The target was UPF0342 protein LCA_0622 from Latilactobacillus sakei subsp. sakei.

Target sequence (residues unprefixed): MTVNIYDDANQMATNLQTLPQFLGLQNAFAALKKDDIAFTMFKKFQTQQMTLQQKQMQGEELTDDEIQEIQELAQKIGDIDAIKNLMEQERQLSQLMDELNQIISKPIADIYQG

Starting antibody Fv (heavy chain H: and light chain L:, each numbered sequentially): VH: QVQLVQSGAEVKKPGASVKVSCKGSGYLFTLHNIHWVRQAPGQRLEWIGEIDPEDGETKYNQKFKGRVTLTVDISASTAYMELSSLRSEDTAVYYCARLFDFILFSNLDIWGQGTLVTVSS VL: DVVMTQSPLSLPVTPGEPASISCRSSQSRGKKKVVIFPNWYLQKPGQSPQLLIYGASWRDSGVPDRFSGSGSGTDFTLKISRVEAEDVGVYYCMQDSQPPFTFGQGTKVEIK

Folding the sequences together gives this model.
Amino acid sequence: MTVNIYDDANQMATNLQTLPQFLGLQNAFAALKKDDIAFTMFKKFQTQQMTLQQKQMQGEELTDDEIQEIQELAQKIGDIDAIKNLMEQERQLSQLMDELNQIISKPIADIYQG
Amino acid sequence: QVQLVQSGAEVKKPGASVKVSCKGSGYLFTLHNIHWVRQAPGQRLEWIGEIDPEDGETKYNQKFKGRVTLTVDISASTAYMELSSLRSEDTAVYYCARLFDFILFSNLDIWGQGTLVTVSS
Amino acid sequence: DVVMTQSPLSLPVTPGEPASISCRSSQSRGKKKVVIFPNWYLQKPGQSPQLLIYGASWRDSGVPDRFSGSGSGTDFTLKISRVEAEDVGVYYCMQDSQPPFTFGQGTKVEIK
Repeated sequence: MTVNIYDDANQMATNLQTLPQFLGLQNAFAALKKDDIAFTMFKKFQTQQMTLQQKQMQGEELTDDEIQEIQELAQKIGDIDAIKNLMEQERQLSQLMDELNQIISKPIADIYQG
Repeated sequence: QVQLVQSGAEVKKPGASVKVSCKGSGYLFTLHNIHWVRQAPGQRLEWIGEIDPEDGETKYNQKFKGRVTLTVDISASTAYMELSSLRSEDTAVYYCARLFDFILFSNLDIWGQGTLVTVSS
Repeated sequence: DVVMTQSPLSLPVTPGEPASISCRSSQSRGKKKVVIFPNWYLQKPGQSPQLLIYGASWRDSGVPDRFSGSGSGTDFTLKISRVEAEDVGVYYCMQDSQPPFTFGQGTKVEIK
């Protein structure tokens, strides 16, 4: 009987969705979206960050107002509990994903371990 | 437990080279860039460069370009920094640090314990 | 290169009192402005640097809320609302917006 690795991957994705780290991130983002003011500020910051990053890559001059505006926005959103919790849940899930990737990668690394 | 463990202290003469190792554990080594930073006695911290373990791509502080080489051994989960043509002013504690990317910011979240390199005649 | 300039360089404090550390960024003539969100590190005696603040004002996980960061433009501040004995060490601001990444001179906080 031939193993279909994609069935195993899909099962892992299903099982992942039952884990505290996944549910924690999911709940944190849902809570952020329910806070209309916080979510609007979050999206504004992401958009401004991308815009200014692109201007810098293109060699365009940033104004003092643009710089101060994004810095002030970052400070405001950093005080929002929903965003602090989102960042913490992202860290937790990232650690889990690193551990899973380590498990998956080990047999490949072992091929080269002579 | 995520950690970076560096090789031990070294004493070198001027003109020699030193190679410092930095072994990562508790995480997937290839997913995080490794930065190198040094601190000479009584001096500020100074960024040396970074390496992406996935493809070996490097960025160097221009001050060290030509004397520093950053490499990785993925199978050993170890990053290396080699500094050549050592001078007495290269005496410093050398740190490696892991880059962690969040959705909004990134930062150096885990640092090695430091490796003292002493260059003396 | 972006130069980070800290003041004061030495800060003796009485336990329970506030402390404030300033960090200013500056760039070479002819370089285009970049947005700076400094990181703040504490290096306790004999230890590696440890992250306190990133994104100018965002406390790292587990950092006590007596630490706060703020600032805009090129002027940034780290405040400790009530200094404790465990807070002694050298504080560094760092910019990671434009390579080469650069650190301030450090501010040595001591109990007096």

Every binding outcome here was computed from a predicted structure, and neither structures nor outcomes were measured.

## Round 1: H:F102G

H:Phe102, in CDR-H3, lay against Met87 and Arg91. Swapping it for glycine left predicted affinity about level, so the starting Fv remained the working design. Glycine only grazed Glu90, suggesting that the ring's contacts were dispensable.

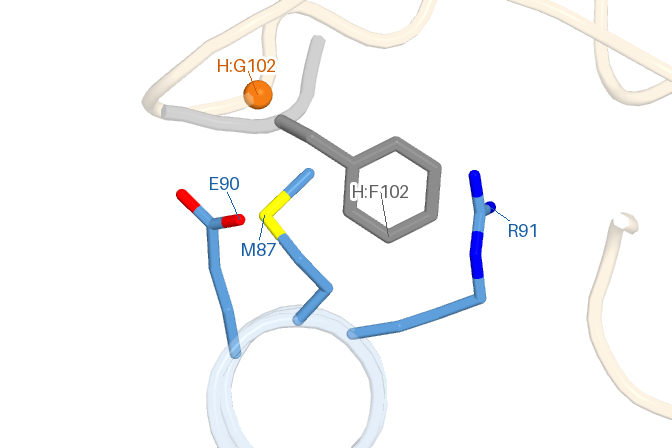
H:F102G is shown with the old side chain gray, the new residue orange, and target Met87, Glu90 and Arg91 blue. Dashes in these pictures mark polar contacts in a single prediction; only those that persist from model to model count as bonds in the text.

## Round 2: H:F100S/L:I36L/L:W58Q

H:Phe100 rested on Arg91 and Ser94, and the L:Ile36 backbone hydrogen-bonded to Gln71. In CDR-L2, L:Trp58 covered Ile77, Gly78, Ile83 and Met87 and bonded to the Ala74 backbone. The triple swap badly underperformed in silico and was dropped. No reliable binding geometry emerged. Replacing two aromatic rings with polar groups may have cost nonpolar packing, but no single swap could be blamed.

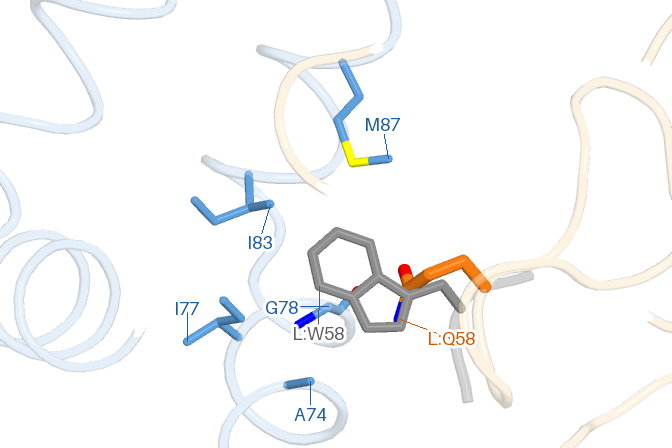
L:W58Q is shown with target Ala74, Ile77, Ile83 and Met87.

## Round 3: H:L31N/H:I103T/L:W58V

H:Leu31 brushed Asp98 and Asn101, H:Ile103 met Glu90 through its backbone and side chain, and L:Trp58 covered its nonpolar patch. Predicted affinity hardly moved, and the swaps were not kept. H:Asn31 and H:Thr103 added hydrogen bonds to Asp98 and Glu90 respectively, while L:Val58 reached only Met87. Gains and losses may have cancelled.

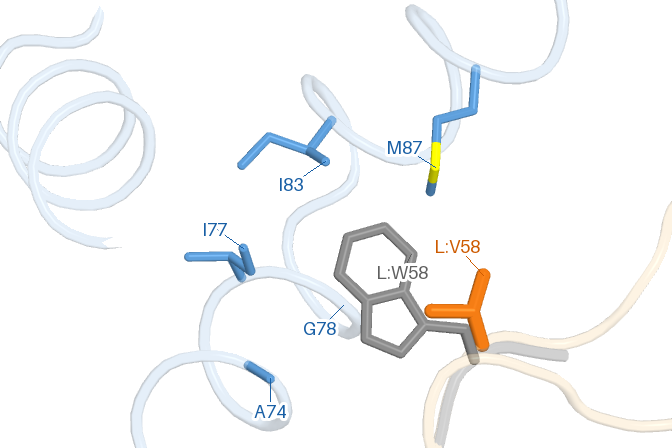
L:W58V appears beside target Ile77, Gly78, Ile83 and Met87.

## Round 4: H:L28S

H:Leu28, in CDR-H1, leaned on Asn101. With serine, predicted affinity rose slightly, and this became the working design. H:Ser28 touched both Asp98 and Asn101; a small polar residue plausibly suited this polar surface better.

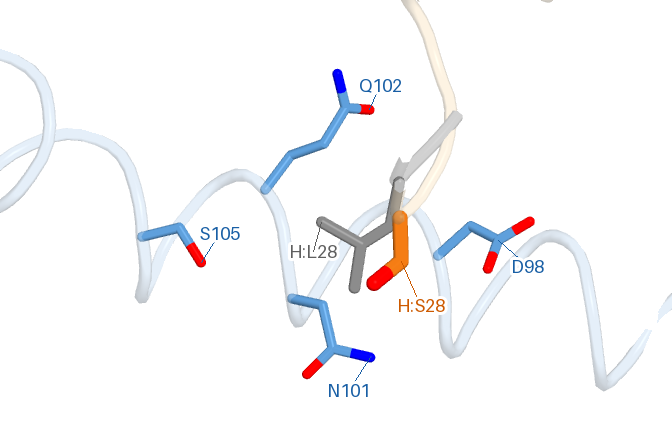
H:L28S is drawn with target Asp98, Asn101, Gln102 and Ser105.

## Round 5: L:K33G

In CDR-L1, L:Lys33 formed a salt bridge with Asp64 and lay along Ile67. The glycine variant underperformed in silico and was set aside. It made only glancing contacts, and neighbouring L:Lys32 lost its hold on Gly59. Both the charge and the reach of lysine probably mattered.

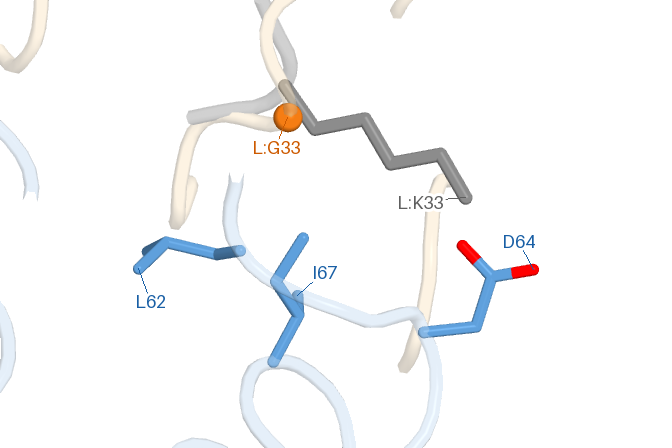
L:K33G is shown near target Leu62, Asp64 and Ile67.

## Round 6: L:K33H

The same lysine, with its contacts to Asp64 and Ile67, became histidine. Predicted affinity fell, so lysine stayed. Histidine still touched Ile67 and hydrogen-bonded to Asp64, but a shorter, mostly neutral side chain apparently could not replace the salt bridge.

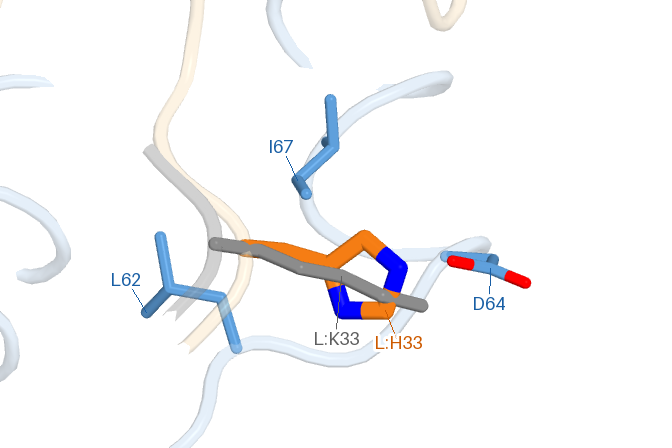
L:K33H is shown near target Leu62, Asp64 and Ile67.

## Round 7: L:V35W

L:Val35, also in CDR-L1, nestled against Ile67, Ile70 and Gln71. Tryptophan sent predicted affinity sharply down and was rejected. It kept Ile70 but otherwise shifted to Gln49, Leu52, Gln53 and Gln56. The H:Leu104 backbone bond to Gln49 and the H:Asp109 salt bridge to Arg91 disappeared, suggesting that the bulky ring disturbed the seating of CDR-H3.

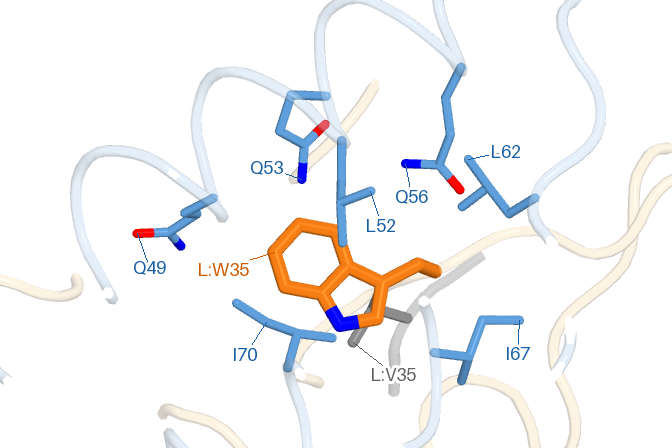
L:V35W appears among target Gln49, Leu52, Gln56, Ile67 and Ile70.

## Round 8: H:R98N/H:I103N/L:V35W

In CDR-H3, H:Arg98 paired with the target's Asp98 and H:Ile103 contacted Glu90, while L:Val35 sat against Ile67, Ile70 and Gln71. This combination underperformed the working design by a wide margin in silico and was discarded. The antibody could not be placed with confidence. L:V35W might explain the drop, given its effect alone, leaving the cost of the asparagines unknown.

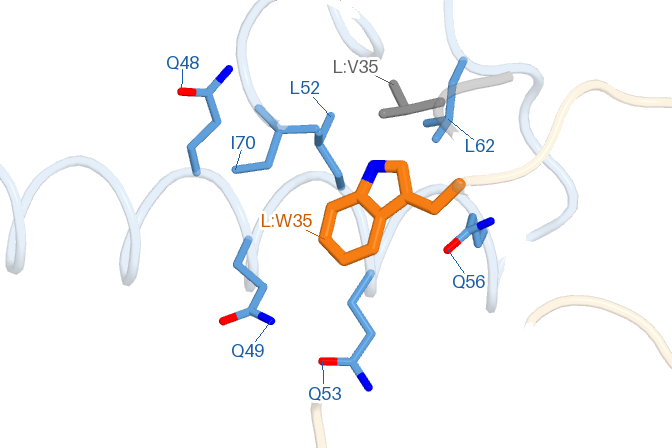
L:V35W is drawn with target Gln48, Gln49, Leu52 and Ile70.

## Round 9: H:H32Y/L:W58F/L:S97N

H:His32 lightly touched Ser94 and Asp98, L:Trp58 covered the patch around Ile77, and L:Ser97 in CDR-L3 had no stable target contact. Predicted affinity fell, leaving the working design unchanged. H:Tyr32 hydrogen-bonded to Ser94 and Asp98, but the H:Arg98 salt bridge vanished, and L:Phe58 missed Ile83 and Ala74. Tyrosine may have displaced arginine from Asp98, although its effect was not isolated.

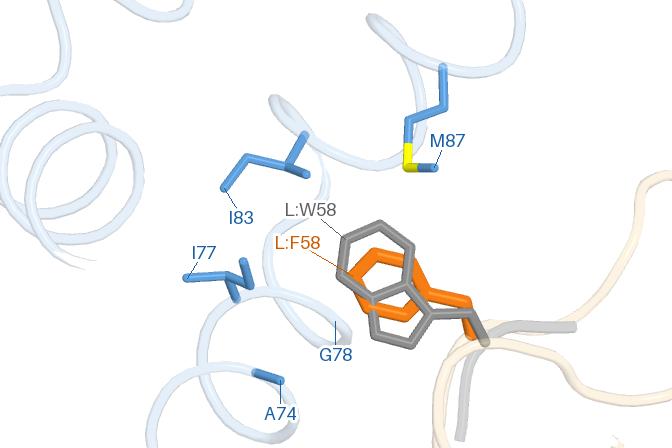
L:W58F is shown with target Ala74, Ile77, Ile83 and Met87.

## Round 10: H:F102G/L:W58F/L:F101Y

H:Phe102 touched Met87 and Arg91, L:Trp58 shared Met87 as part of its patch, and L:Phe101 in CDR-L3 made no lasting target contact. The variant slightly outperformed the working design in silico, and all three swaps were carried forward. L:Phe58 retained Ile77, Gly78, Ile83 and Met87, H:Gly102 skimmed Glu90, and L:Tyr101 stayed off the target. H:Leu104 gained contact with Met87, and L:Phe37 with Phe45. Less bulk around Met87 perhaps let neighbours settle closer, but the credit belonged to the set.

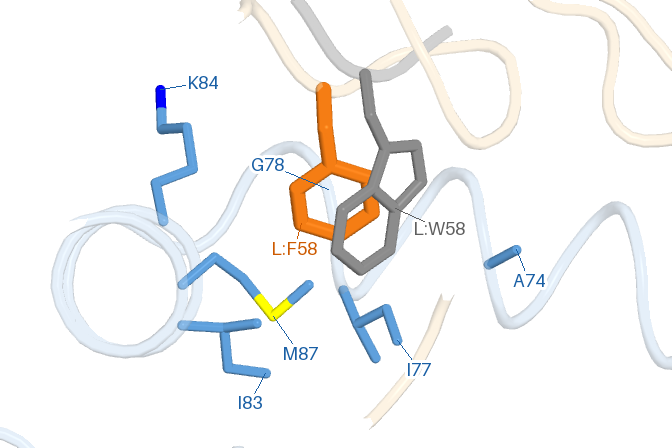
L:W58F appears beside target Ile77, Ile83, Lys84 and Met87.

## Round 11: H:F29L

H:Phe29, in CDR-H1, had no steady partner on the target. Predicted affinity rose with leucine, which joined the working design. H:Leu29 made no stable contact either, but H:Leu31 now pressed on Asp98 and H:Phe100 on Glu90, while H:Gly26 and H:Ser28 lost contacts. The effect was presumably indirect, perhaps through loop shape.

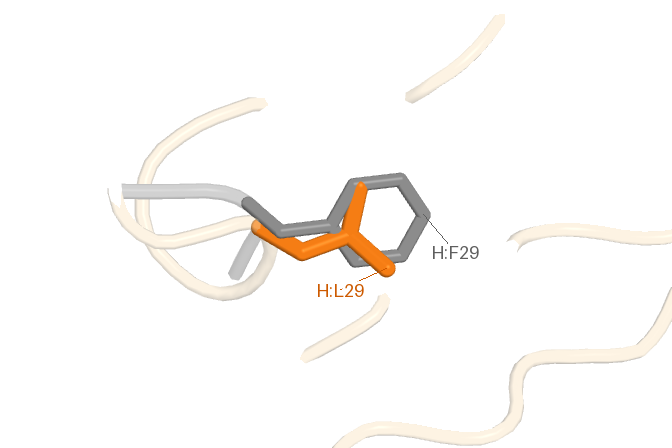
H:F29L is shown with no target residue close enough to draw.

## Round 12: H:S28T/H:H32R/L:F37Y

H:Ser28 touched Asn101, H:His32 hydrogen-bonded to Asp98, and L:Phe37 lay among Phe45, Ile70, Gln71 and Ala74. The result was roughly a tie in silico, and nothing was adopted. H:Thr28 bonded to the Asn101 backbone, and H:Arg32 bonded to Ser94 and formed a salt bridge with Asp98. L:Tyr37 lost Ile70 and Gln71, which may have offset those polar gains.

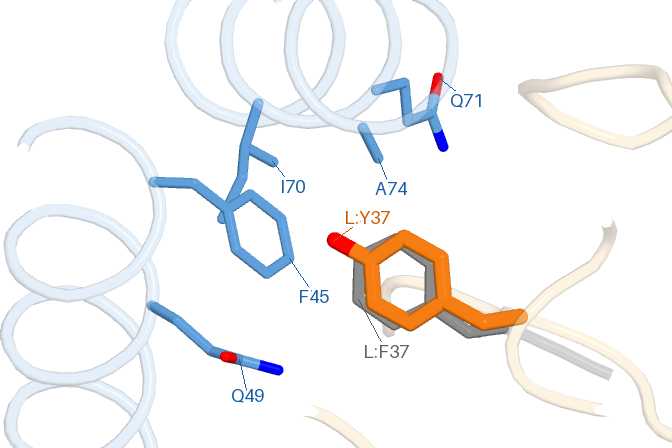
L:F37Y is drawn with target Phe45, Ile70, Gln71 and Ala74.

## Round 13: L:S57Y

L:Ser57, in CDR-L2, scarcely reached Ala74, Gln75 and Gly78. Predicted affinity held about steady with tyrosine, so serine remained. The ring lay across Gln71, Ala74 and Gln75, with a hydrogen bond to the Gln71 backbone. Meanwhile H:Phe100 lost Glu90 and Ser94, so contact seemed to be redistributed without net benefit.

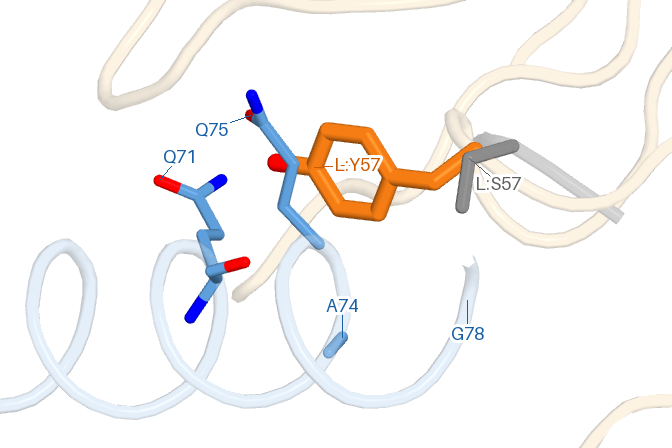
L:S57Y appears with target Gln71, Ala74, Gln75 and Gly78.

## Round 14: H:L29F/H:L31N/H:H32K

Within CDR-H1, H:Leu29 had no stable target contact, H:Leu31 rested on Asp98 and Asn101, and H:His32 bonded to Asp98. Together the swaps underperformed in silico and were not retained. H:Lys32 gained a bond to Ser94 and a salt bridge with Asp98, but H:Asn31 only brushed the surface. Undoing H:F29L probably contributed, possibly alongside the looser packing.

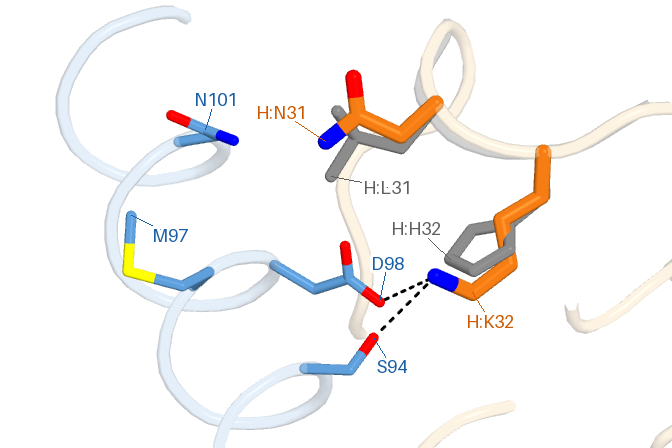
H:L31N/H:H32K is shown with target Ser94, Met97, Asp98 and Asn101.

## What the target wanted

The best design came from round 11 and carried H:L28S/H:F29L/H:F102G/L:W58F/L:F101Y. It far outperformed the starting Fv in silico, with a confidently predicted interface.

Final sequence: VH: QVQLVQSGAEVKKPGASVKVSCKGSGYSLTLHNIHWVRQAPGQRLEWIGEIDPEDGETKYNQKFKGRVTLTVDISASTAYMELSSLRSEDTAVYYCARLFDGILFSNLDIWGQGTLVTVSS VL: DVVMTQSPLSLPVTPGEPASISCRSSQSRGKKKVVIFPNWYLQKPGQSPQLLIYGASFRDSGVPDRFSGSGSGTDFTLKISRVEAEDVGVYYCMQDSQPPYTFGQGTKVEIK

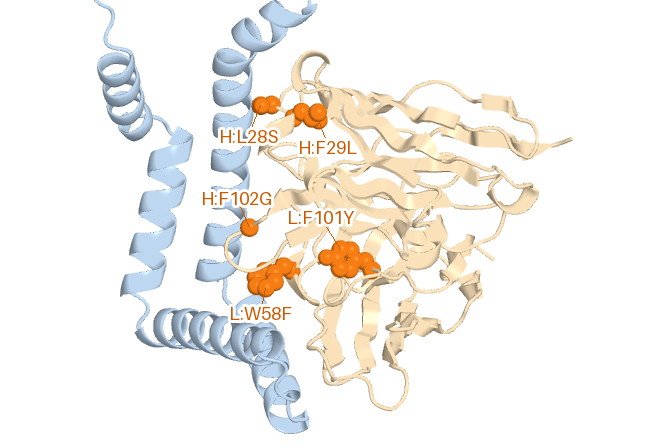
The final complex is shown with the target pale blue, the binder pale orange and the changed side chains as orange spheres.

The predictions favored nonpolar side chains on the target's hydrophobic surface: H:Leu104, H:Phe105 and L:Phe37 around Phe45, and a hydrophobic residue such as L:Phe58 by Met87. In CDR-L1 they preferred long, positive L:Lys33 for Asp64 and compact L:Val35 for Ile67 and Ile70.

Along the polar stretch, the favored design paired H:Arg98 with Asp98, and both H:Asp109 and L:Asp60 with Arg91, while H:Phe100 and H:Ile103 lay against Glu90. Small, polar H:Ser28 and nonpolar H:Leu29 raised predicted affinity, and H:102 needed no side chain.

The predictions argued against bulk at L:35 and against losing the charge at L:33. Extra polar bonds from H:32 brought no net gain in the combinations tried, nor did a larger ring at L:57, so new contacts were best judged alongside those lost elsewhere.